# Substitutions in a minibinder against an Ig-like domain-containing protein

The target is an Ig-like domain-containing protein from Obtectomera.

Target sequence: MCHVPKGDKPLTFKWSFNGGDVSLLPGLNIMNVGDMGSVLIIPSVTAKHSGNYTCTASNIVARASHHATLNVKVAPIISPFEFDEAVFYGESIQVMCHIPKGDMPLTLKWSFRDRPLERFDAVTITKMGPRSSILAIPSVTEKHSGNYTCTASNTVASTNHTATLNVQGTLDVI

Starting binder: MIFTYDGRKYYISDEYFDLPAELDVYEGEEPPEIVVAAFIDDEGNLRMVFLRKEQLKELELKLS

Computed backbone of the complex, before any changes:
Amino acid sequence: MCHVPKGDKPLTFKWSFNGGDVSLLPGLNIMNVGDMGSVLIIPSVTAKHSGNYTCTASNIVARASHHATLNVKVAPIISPFEFDEAVFYGESIQVMCHIPKGDMPLTLKWSFRDRPLERFDAVTITKMGPRSSILAIPSVTEKHSGNYTCTASNTVASTNHTATLNVQGTLDVI
Amino acid sequence: MIFTYDGRKYYISDEYFDLPAELDVYEGEEPPEIVVAAFIDDEGNLRMVFLRKEQLKELELKLS
């Protein structure tokens, strides 16, 4: 850590983020605090703010730098999905569990009526890249009615979203 | 160190400058407000600390 002697005027404070100009980050406020300090304010922290912050103080004779690391940890966020209100016997349906936010690696799993879906042969689950999973039922029956839950997990948290399928329209005996 | 933010005065004591120069923050439902304070101490060393908004409120009470 470099030393900046007191009494040498004026002190200048500069901030950088990951070796670059901190002004590239949105929504930051920087202010001087008297002659001997500077404050960087991040009013609403998001993943974009994760990184290494460096403050450099200098005057005509000397310069000092200090760095600190902000680690922004992001839990999975599941985009809401729903089945159509009217799904009739024999129709083909699909829904997508999409995770627009969340630290990698992500684990996505489906369940039906609170049971893992990998054992329900009439239902197809297809991974679409690292952040999406598609659940498809080529021809629905009344047995498919119920709650489908997508669970997304990473090292930060586990989250879920549930959609209800109501299969309508069977042949009436009359 | 004393600074003014949003019309209020805050005091940062030396004990906060003994904290690690690394902070874990969770992005979520309520995005946190973070203050990064840097200043030159009496010995000429540049010091730096992360503060959460909750810590600022605690410090404000100690100054009042």

All structures and outcomes here are computed predictions, and none has been confirmed by experiment.

## 1. Val36Ala + Phe50Ser

What happens when two strand residues of the starting binder, our first reference, shrink?

Result: Predicted affinity decreases. Val36 packs against target Trp15 and Leu40, whereas alanine keeps its backbone hydrogen bond to Leu40 but packs only against Trp15. Phe50 covers target Ala68, Thr69 and Leu70, while serine just grazes Ala68. Lost hydrophobic packing is the likely cost, though either substitution could be responsible.

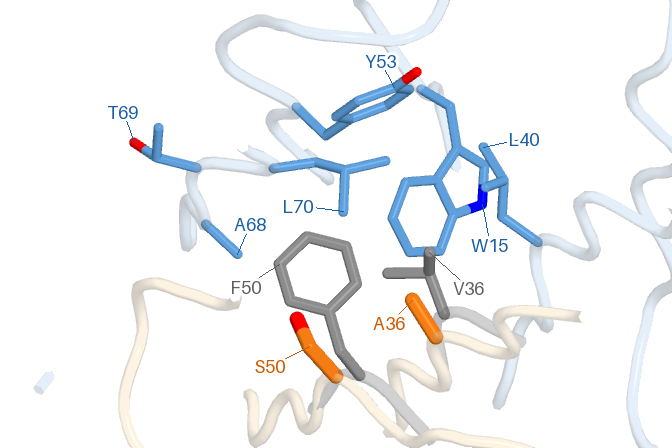
Val36Ala + Phe50Ser near target Trp15, Leu40, Ala68 and Leu70, with old side chains gray, new ones orange and target residues blue. Here and below, any dashes link polar atoms that lie close in one sampled model; only those that persist from model to model count as bonds in the text.

## 2. Glu33Gln + Ile40Thr

How does the binder respond to a neutral residue in a loop and a polar one in a strand?

Result: Predicted binding is essentially unchanged. Gln33 rests on target Pro43, as glutamate does. Thr40 trades isoleucine's packing on target Phe13, Met36 and Ala57 for Leu11, but keeps the backbone hydrogen bond to Met36, which may matter more. The reference stays.

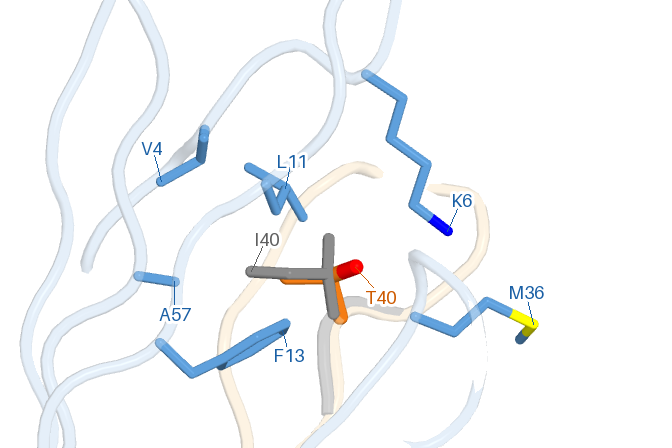
Ile40Thr beside target Leu11, Phe13, Met36 and Ala57.

## 3. Leu46Ile

Does the branch point of this strand side chain matter?

Result: Predicted affinity holds about level. Both isomers touch target Ala64, Ser65 and His66, and isoleucine exchanges Ala57 for Cys55. The patch seems to accept either shape, and leucine is retained.

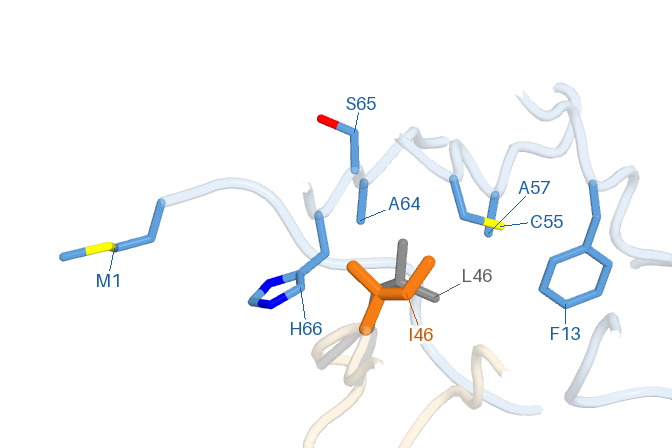
Leu46Ile with target Cys55, Ala57, Ala64, Ser65 and His66.

## 4. Ala21Leu + Val36Ile

What do larger aliphatic side chains do at a loop site and a strand site?

Result: The pair is predicted to stabilize the complex and is carried forward as the new reference. Leu21 repeats alanine's packing on target Ala68 and its backbone hydrogen bond to Thr69. Ile36 keeps target Trp15 and Leu40 and also reaches Tyr53. Its extra carbon plausibly fills this hydrophobic site more fully, but Leu21 may share the credit.

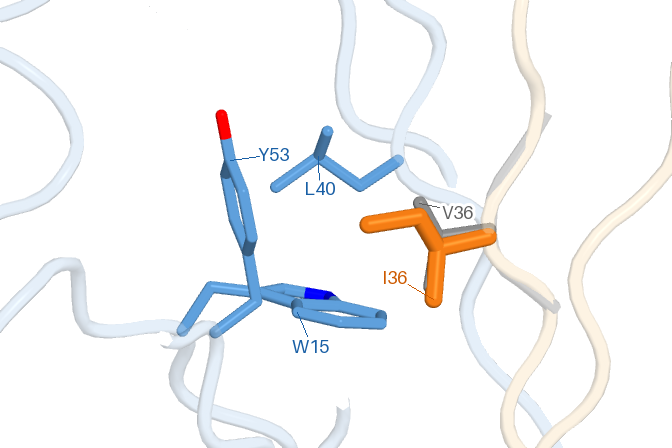
Val36Ile among target Trp15, Leu40 and Tyr53.

## 5. Phe39Tyr

What does a hydroxyl on this strand's aromatic ring change?

Result: Predicted binding stays much the same. Phe39 lies against target Val33 and Gly37, while tyrosine only brushes Met36 and Gly37. Close packing here appears to contribute little, and the reference stands.

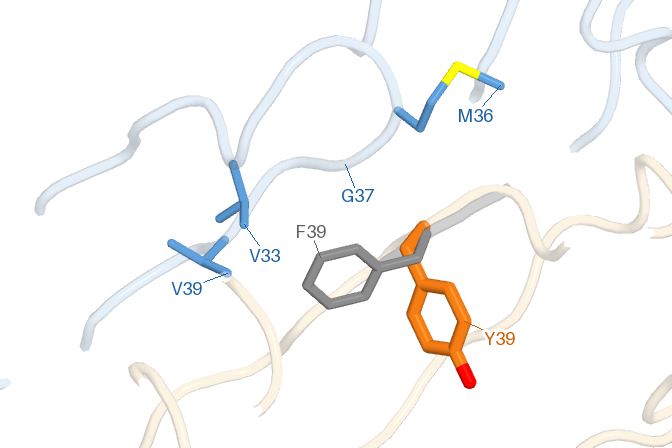
Phe39Tyr next to target Val33, Met36 and Gly37.

## 6. Glu33Val

What if this loop glutamate becomes hydrophobic?

Result: No real change in affinity is predicted. Valine leans on target Pro43 just as glutamate and glutamine do, suggesting that the contact needs no particular charge or polarity. Glu33 remains.

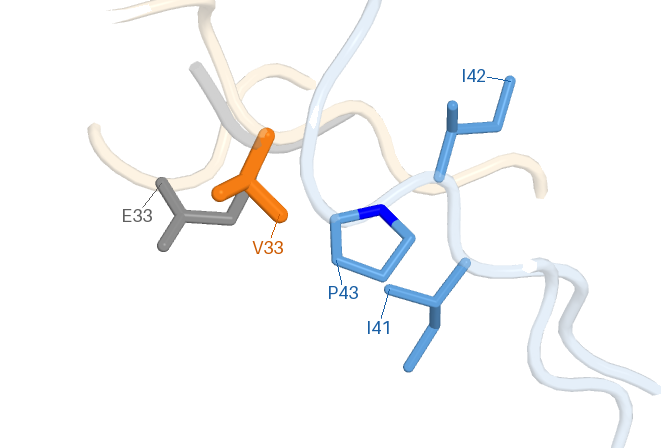
Glu33Val alongside target Ile41, Ile42 and Pro43.

## 7. Ile34Val

How does removing one carbon from this strand residue play out?

Result: The variant is expected to bind about as well as the reference and is not adopted. Valine preserves both the backbone hydrogen bond to target Ile42 and the packing on Val45, so the smaller side chain seems sufficient.

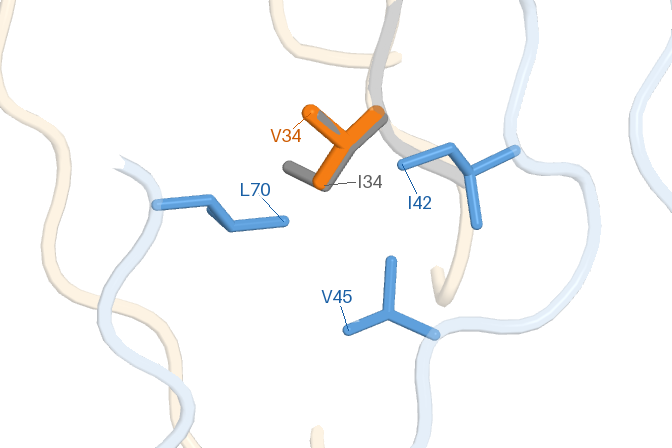
Ile34Val facing target Ile42, Val45 and Leu70.

## 8. Ala38Thr

What follows when a small strand residue gains a branch and a hydroxyl?

Result: Predicted binding is reduced, so alanine stays. Threonine keeps alanine's packing on target Trp15 and Cys55 and its backbone pairing with Ser38, even adding a hydrogen bond to that backbone. Elsewhere, however, binder Glu22 loses target Thr69 and Asn71, and binder Leu23 loses its backbone bond to Thr69. The bulkier, more polar residue may fit poorly against Trp15 and nudge the binder out of place.

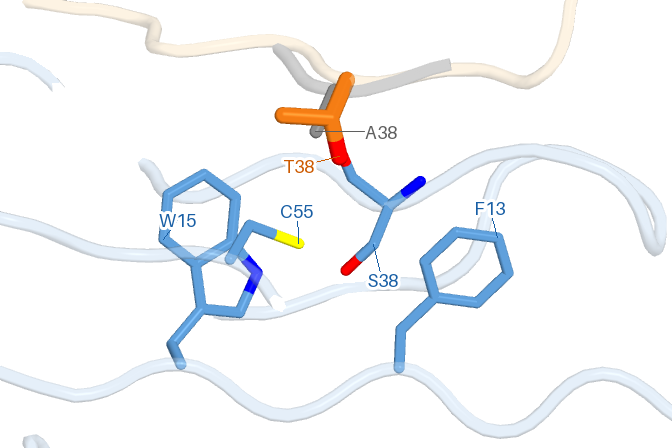
Ala38Thr with target Phe13, Trp15, Ser38 and Cys55.

## 9. Leu21Phe + Arg47Thr

How does an aromatic loop residue fare alongside a shorter, uncharged strand residue?

Result: This variant is expected to be a weaker binder and is set aside. Phe21 keeps the backbone hydrogen bond to target Thr69 but loses leucine's packing on Ala68. Position 47 hardly meets target His66 with either side chain. The ring may fit poorly, though losing the arginine could also matter.

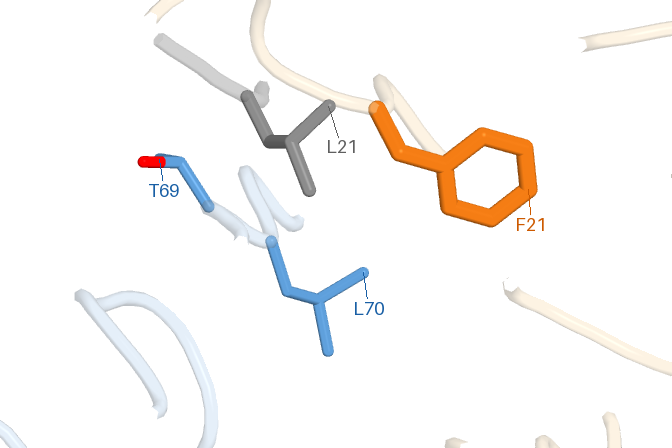
Leu21Phe near target Thr69 and Leu70, with the old binder overlaid on the new pose.

## 10. Tyr26Arg

What happens when a strand tyrosine gives way to a positive charge?

Result: The substitution is predicted to destabilize the complex and is dropped. Tyr26 packs against target Lys73 and Val156. Arginine instead touches Ala75 and hydrogen-bonds to the Val156 backbone, while binder residues 21 to 23 lose contacts with target Ala68 and Thr69. A flat, neutral ring probably suits the neighborhood of Lys73 better than another positive charge.

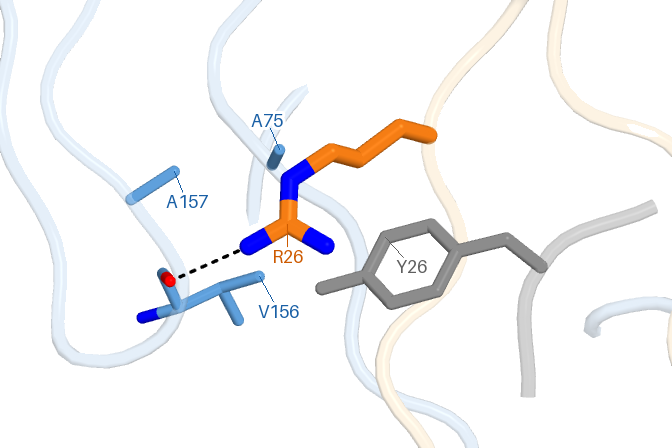
Tyr26Arg by target Ala75, Val156 and Ala157, with the old binder overlaid on the new pose.

## 11. Phe50Ile

How does a branched aliphatic side chain compare with the ring at this strand position?

Result: Predicted affinity increases, and this variant becomes the reference. Isoleucine keeps target Ala68 and Leu70 while giving up Thr69. Elsewhere, binder Met1 gains contact with target Val33, and binder Tyr5 packs against and hydrogen-bonds to target Asn29. A more compact hydrophobic residue may let the binder seat better.

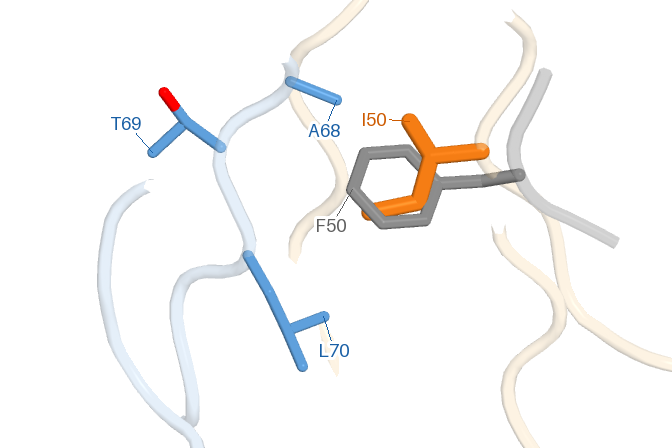
Phe50Ile over target Ala68, Thr69 and Leu70.

## 12. Ile36Ala + Ile50Phe

What if one strand isoleucine shrinks while another returns to phenylalanine?

Result: Predicted affinity decreases sharply, and both isoleucines are kept. Ala36 loses packing on target Leu40 and Tyr53. Phe50 touches Tyr53 and Thr69 as well as Ala68 and Leu70, yet the Met1 and Tyr5 contacts gained in variant 11 disappear. Undoing that variant probably explains part of the drop, and an underfilled site at position 36 the rest.

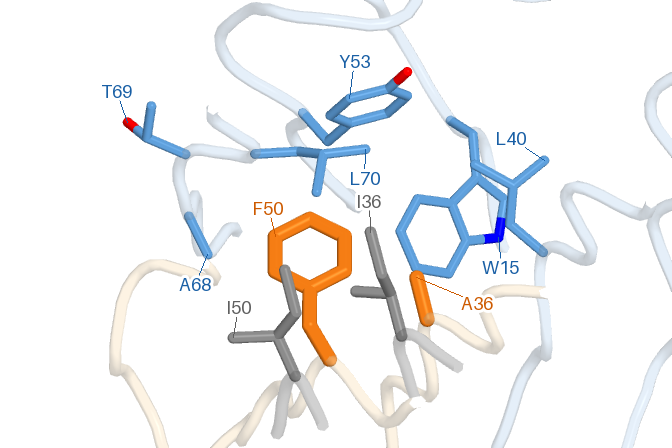
Ile36Ala + Ile50Phe with target Trp15, Leu40, Tyr53, Ala68, Thr69 and Leu70.

## 13. Glu22Leu + Asp24Glu

What comes of making one acidic strand residue hydrophobic and lengthening another?

Result: Predicted binding is about the same, so the reference holds. Both positions lose their hydrogen bonds to target Asn71, while still packing on Thr69 and Lys73, respectively. These side-chain bonds seem dispensable, perhaps because water can replace them.

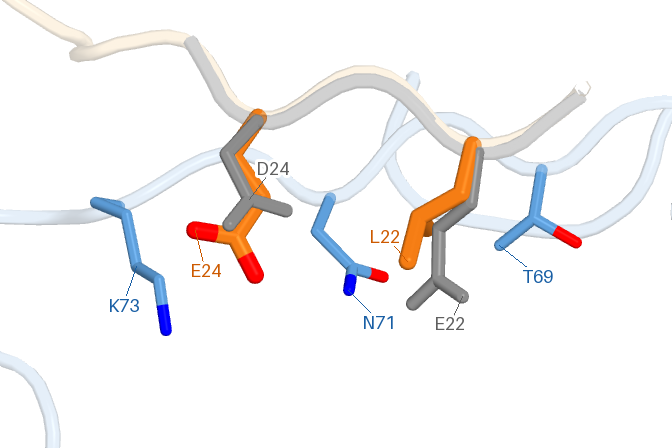
Glu22Leu + Asp24Glu along target Thr69, Asn71 and Lys73.

## 14. Tyr5Phe + Ile40Val

What is the effect of trimming a hydroxyl from one strand and a carbon from another?

Result: Predicted affinity hardly moves, and neither substitution is kept. Phe5 loses the hydrogen bond to target Asn29 but still packs on Asn29, Met31 and Ile41. That bond is therefore unlikely to explain the gain in variant 11. Val40 lets go of target Ala57 while holding Leu11, Phe13 and Met36.

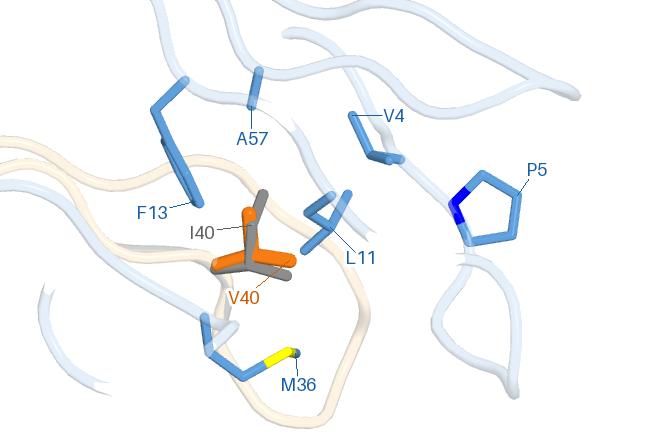
Ile40Val near target Leu11, Phe13, Met36 and Ala57.

## 15. Phe3His + Glu22Leu

How does a polar ring in the first strand combine with leucine at position 22?

Result: The variant is expected to be a far weaker binder and is discarded. Phe3 packs on target Val33 and Val39, whereas histidine finds no lasting contact. The binder shifts, and position 22 leaves target Thr69 and Asn71 for Val33. Since Glu22Leu is tolerated in variant 13, losing the hydrophobic ring is the likelier cause, although Phe3His is not tested alone.

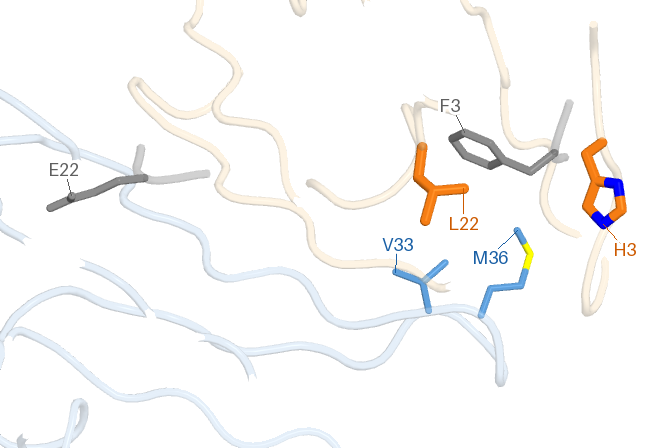
Phe3His + Glu22Leu with target Val33 and Met36, the old binder overlaid on the new pose.

## 16. Pro32Tyr

What does a large aromatic residue do in place of this loop proline?

Result: Predicted binding shows no clear change. Tyrosine keeps the packing on target Val45 and forms a backbone hydrogen bond to it. The starting binder makes that bond with proline, so it does not require tyrosine. Pro32 stays.

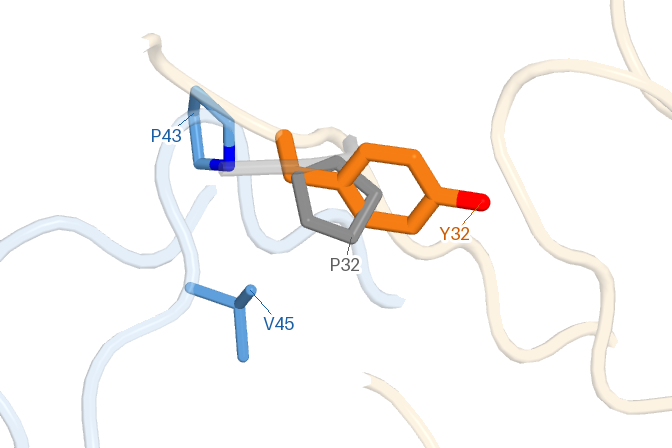
Pro32Tyr beside target Pro43 and Val45.

## 17. Ile2Leu + Glu27Met

What results from an isomer swap in the first strand plus a loop methionine?

Result: The pair is predicted to leave the complex about as stable as before and is not adopted. Either residue at position 2 merely skims target Val33. Met27 gives up glutamate's packing on target Thr46 and Ala47 and its hydrogen bond to the Ala47 backbone. It packs on Val45, Val72 and Val74 instead and keeps the backbone bond to Lys73, apparently an even trade.

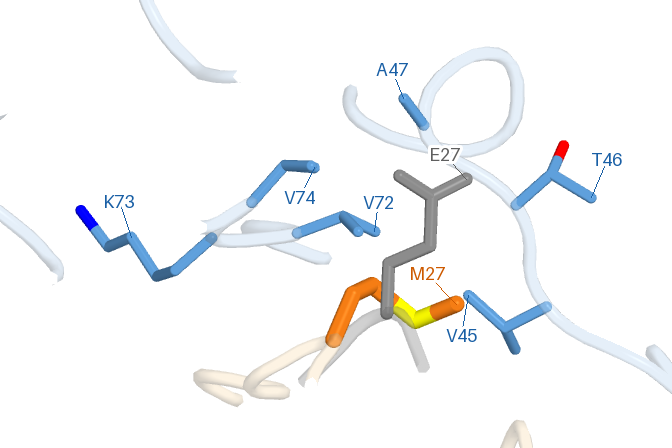
Glu27Met among target Val45, Thr46, Ala47, Val72, Lys73 and Val74.

## The best design and what the target favors

The best design is variant 11, which carries Ala21Leu + Val36Ile + Phe50Ile. Its interface is modelled with confidence, and it is expected to be a far stronger binder than the starting design.

Final binder: MIFTYDGRKYYISDEYFDLPLELDVYEGEEPPEIVIAAFIDDEGNLRMVILRKEQLKELELKLS

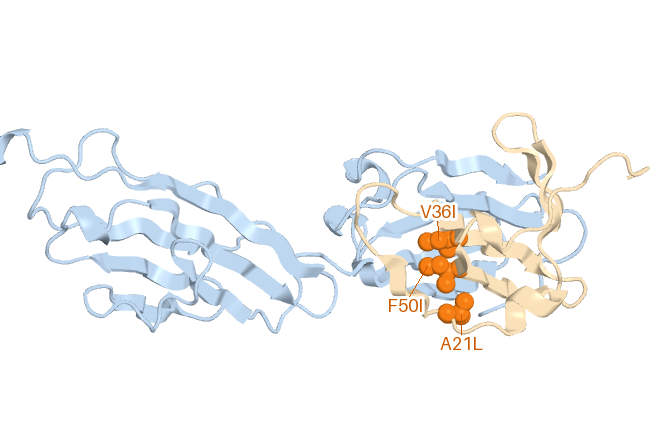
The final complex, with the target pale blue, the binder pale orange and side chains that differ from the start shown as orange spheres.

The predictions favor a binder that pairs its backbone with the target's strands and fills the hydrophobic surface between them. Binder positions 21, 23, 25 and 27 pair with target Thr69, Asn71 and Lys73, while positions 34, 36, 38 and 40 pair with target Ile42, Leu40, Ser38 and Met36.

On that frame, side-chain fit appears to count most. The favored residues are isoleucine at 36 against target Trp15, Leu40 and Tyr53, a small alanine at 38 against Trp15 and Cys55, and isoleucine at 50 on Ala68 and Leu70. Leucine at 21, phenylalanine at 3 and tyrosine at 26 are also worth keeping. Positions 32, 33, 34, 39, 40 and 46 tolerate the substitutions tried, and extra side-chain hydrogen bonds offer no evident advantage.

The predictions argue against threonine at 38, arginine at 26 and phenylalanine at 50. On the less direct evidence of paired substitutions, they also disfavor alanine at 36, serine at 50, histidine at 3 and the combination Leu21Phe + Arg47Thr.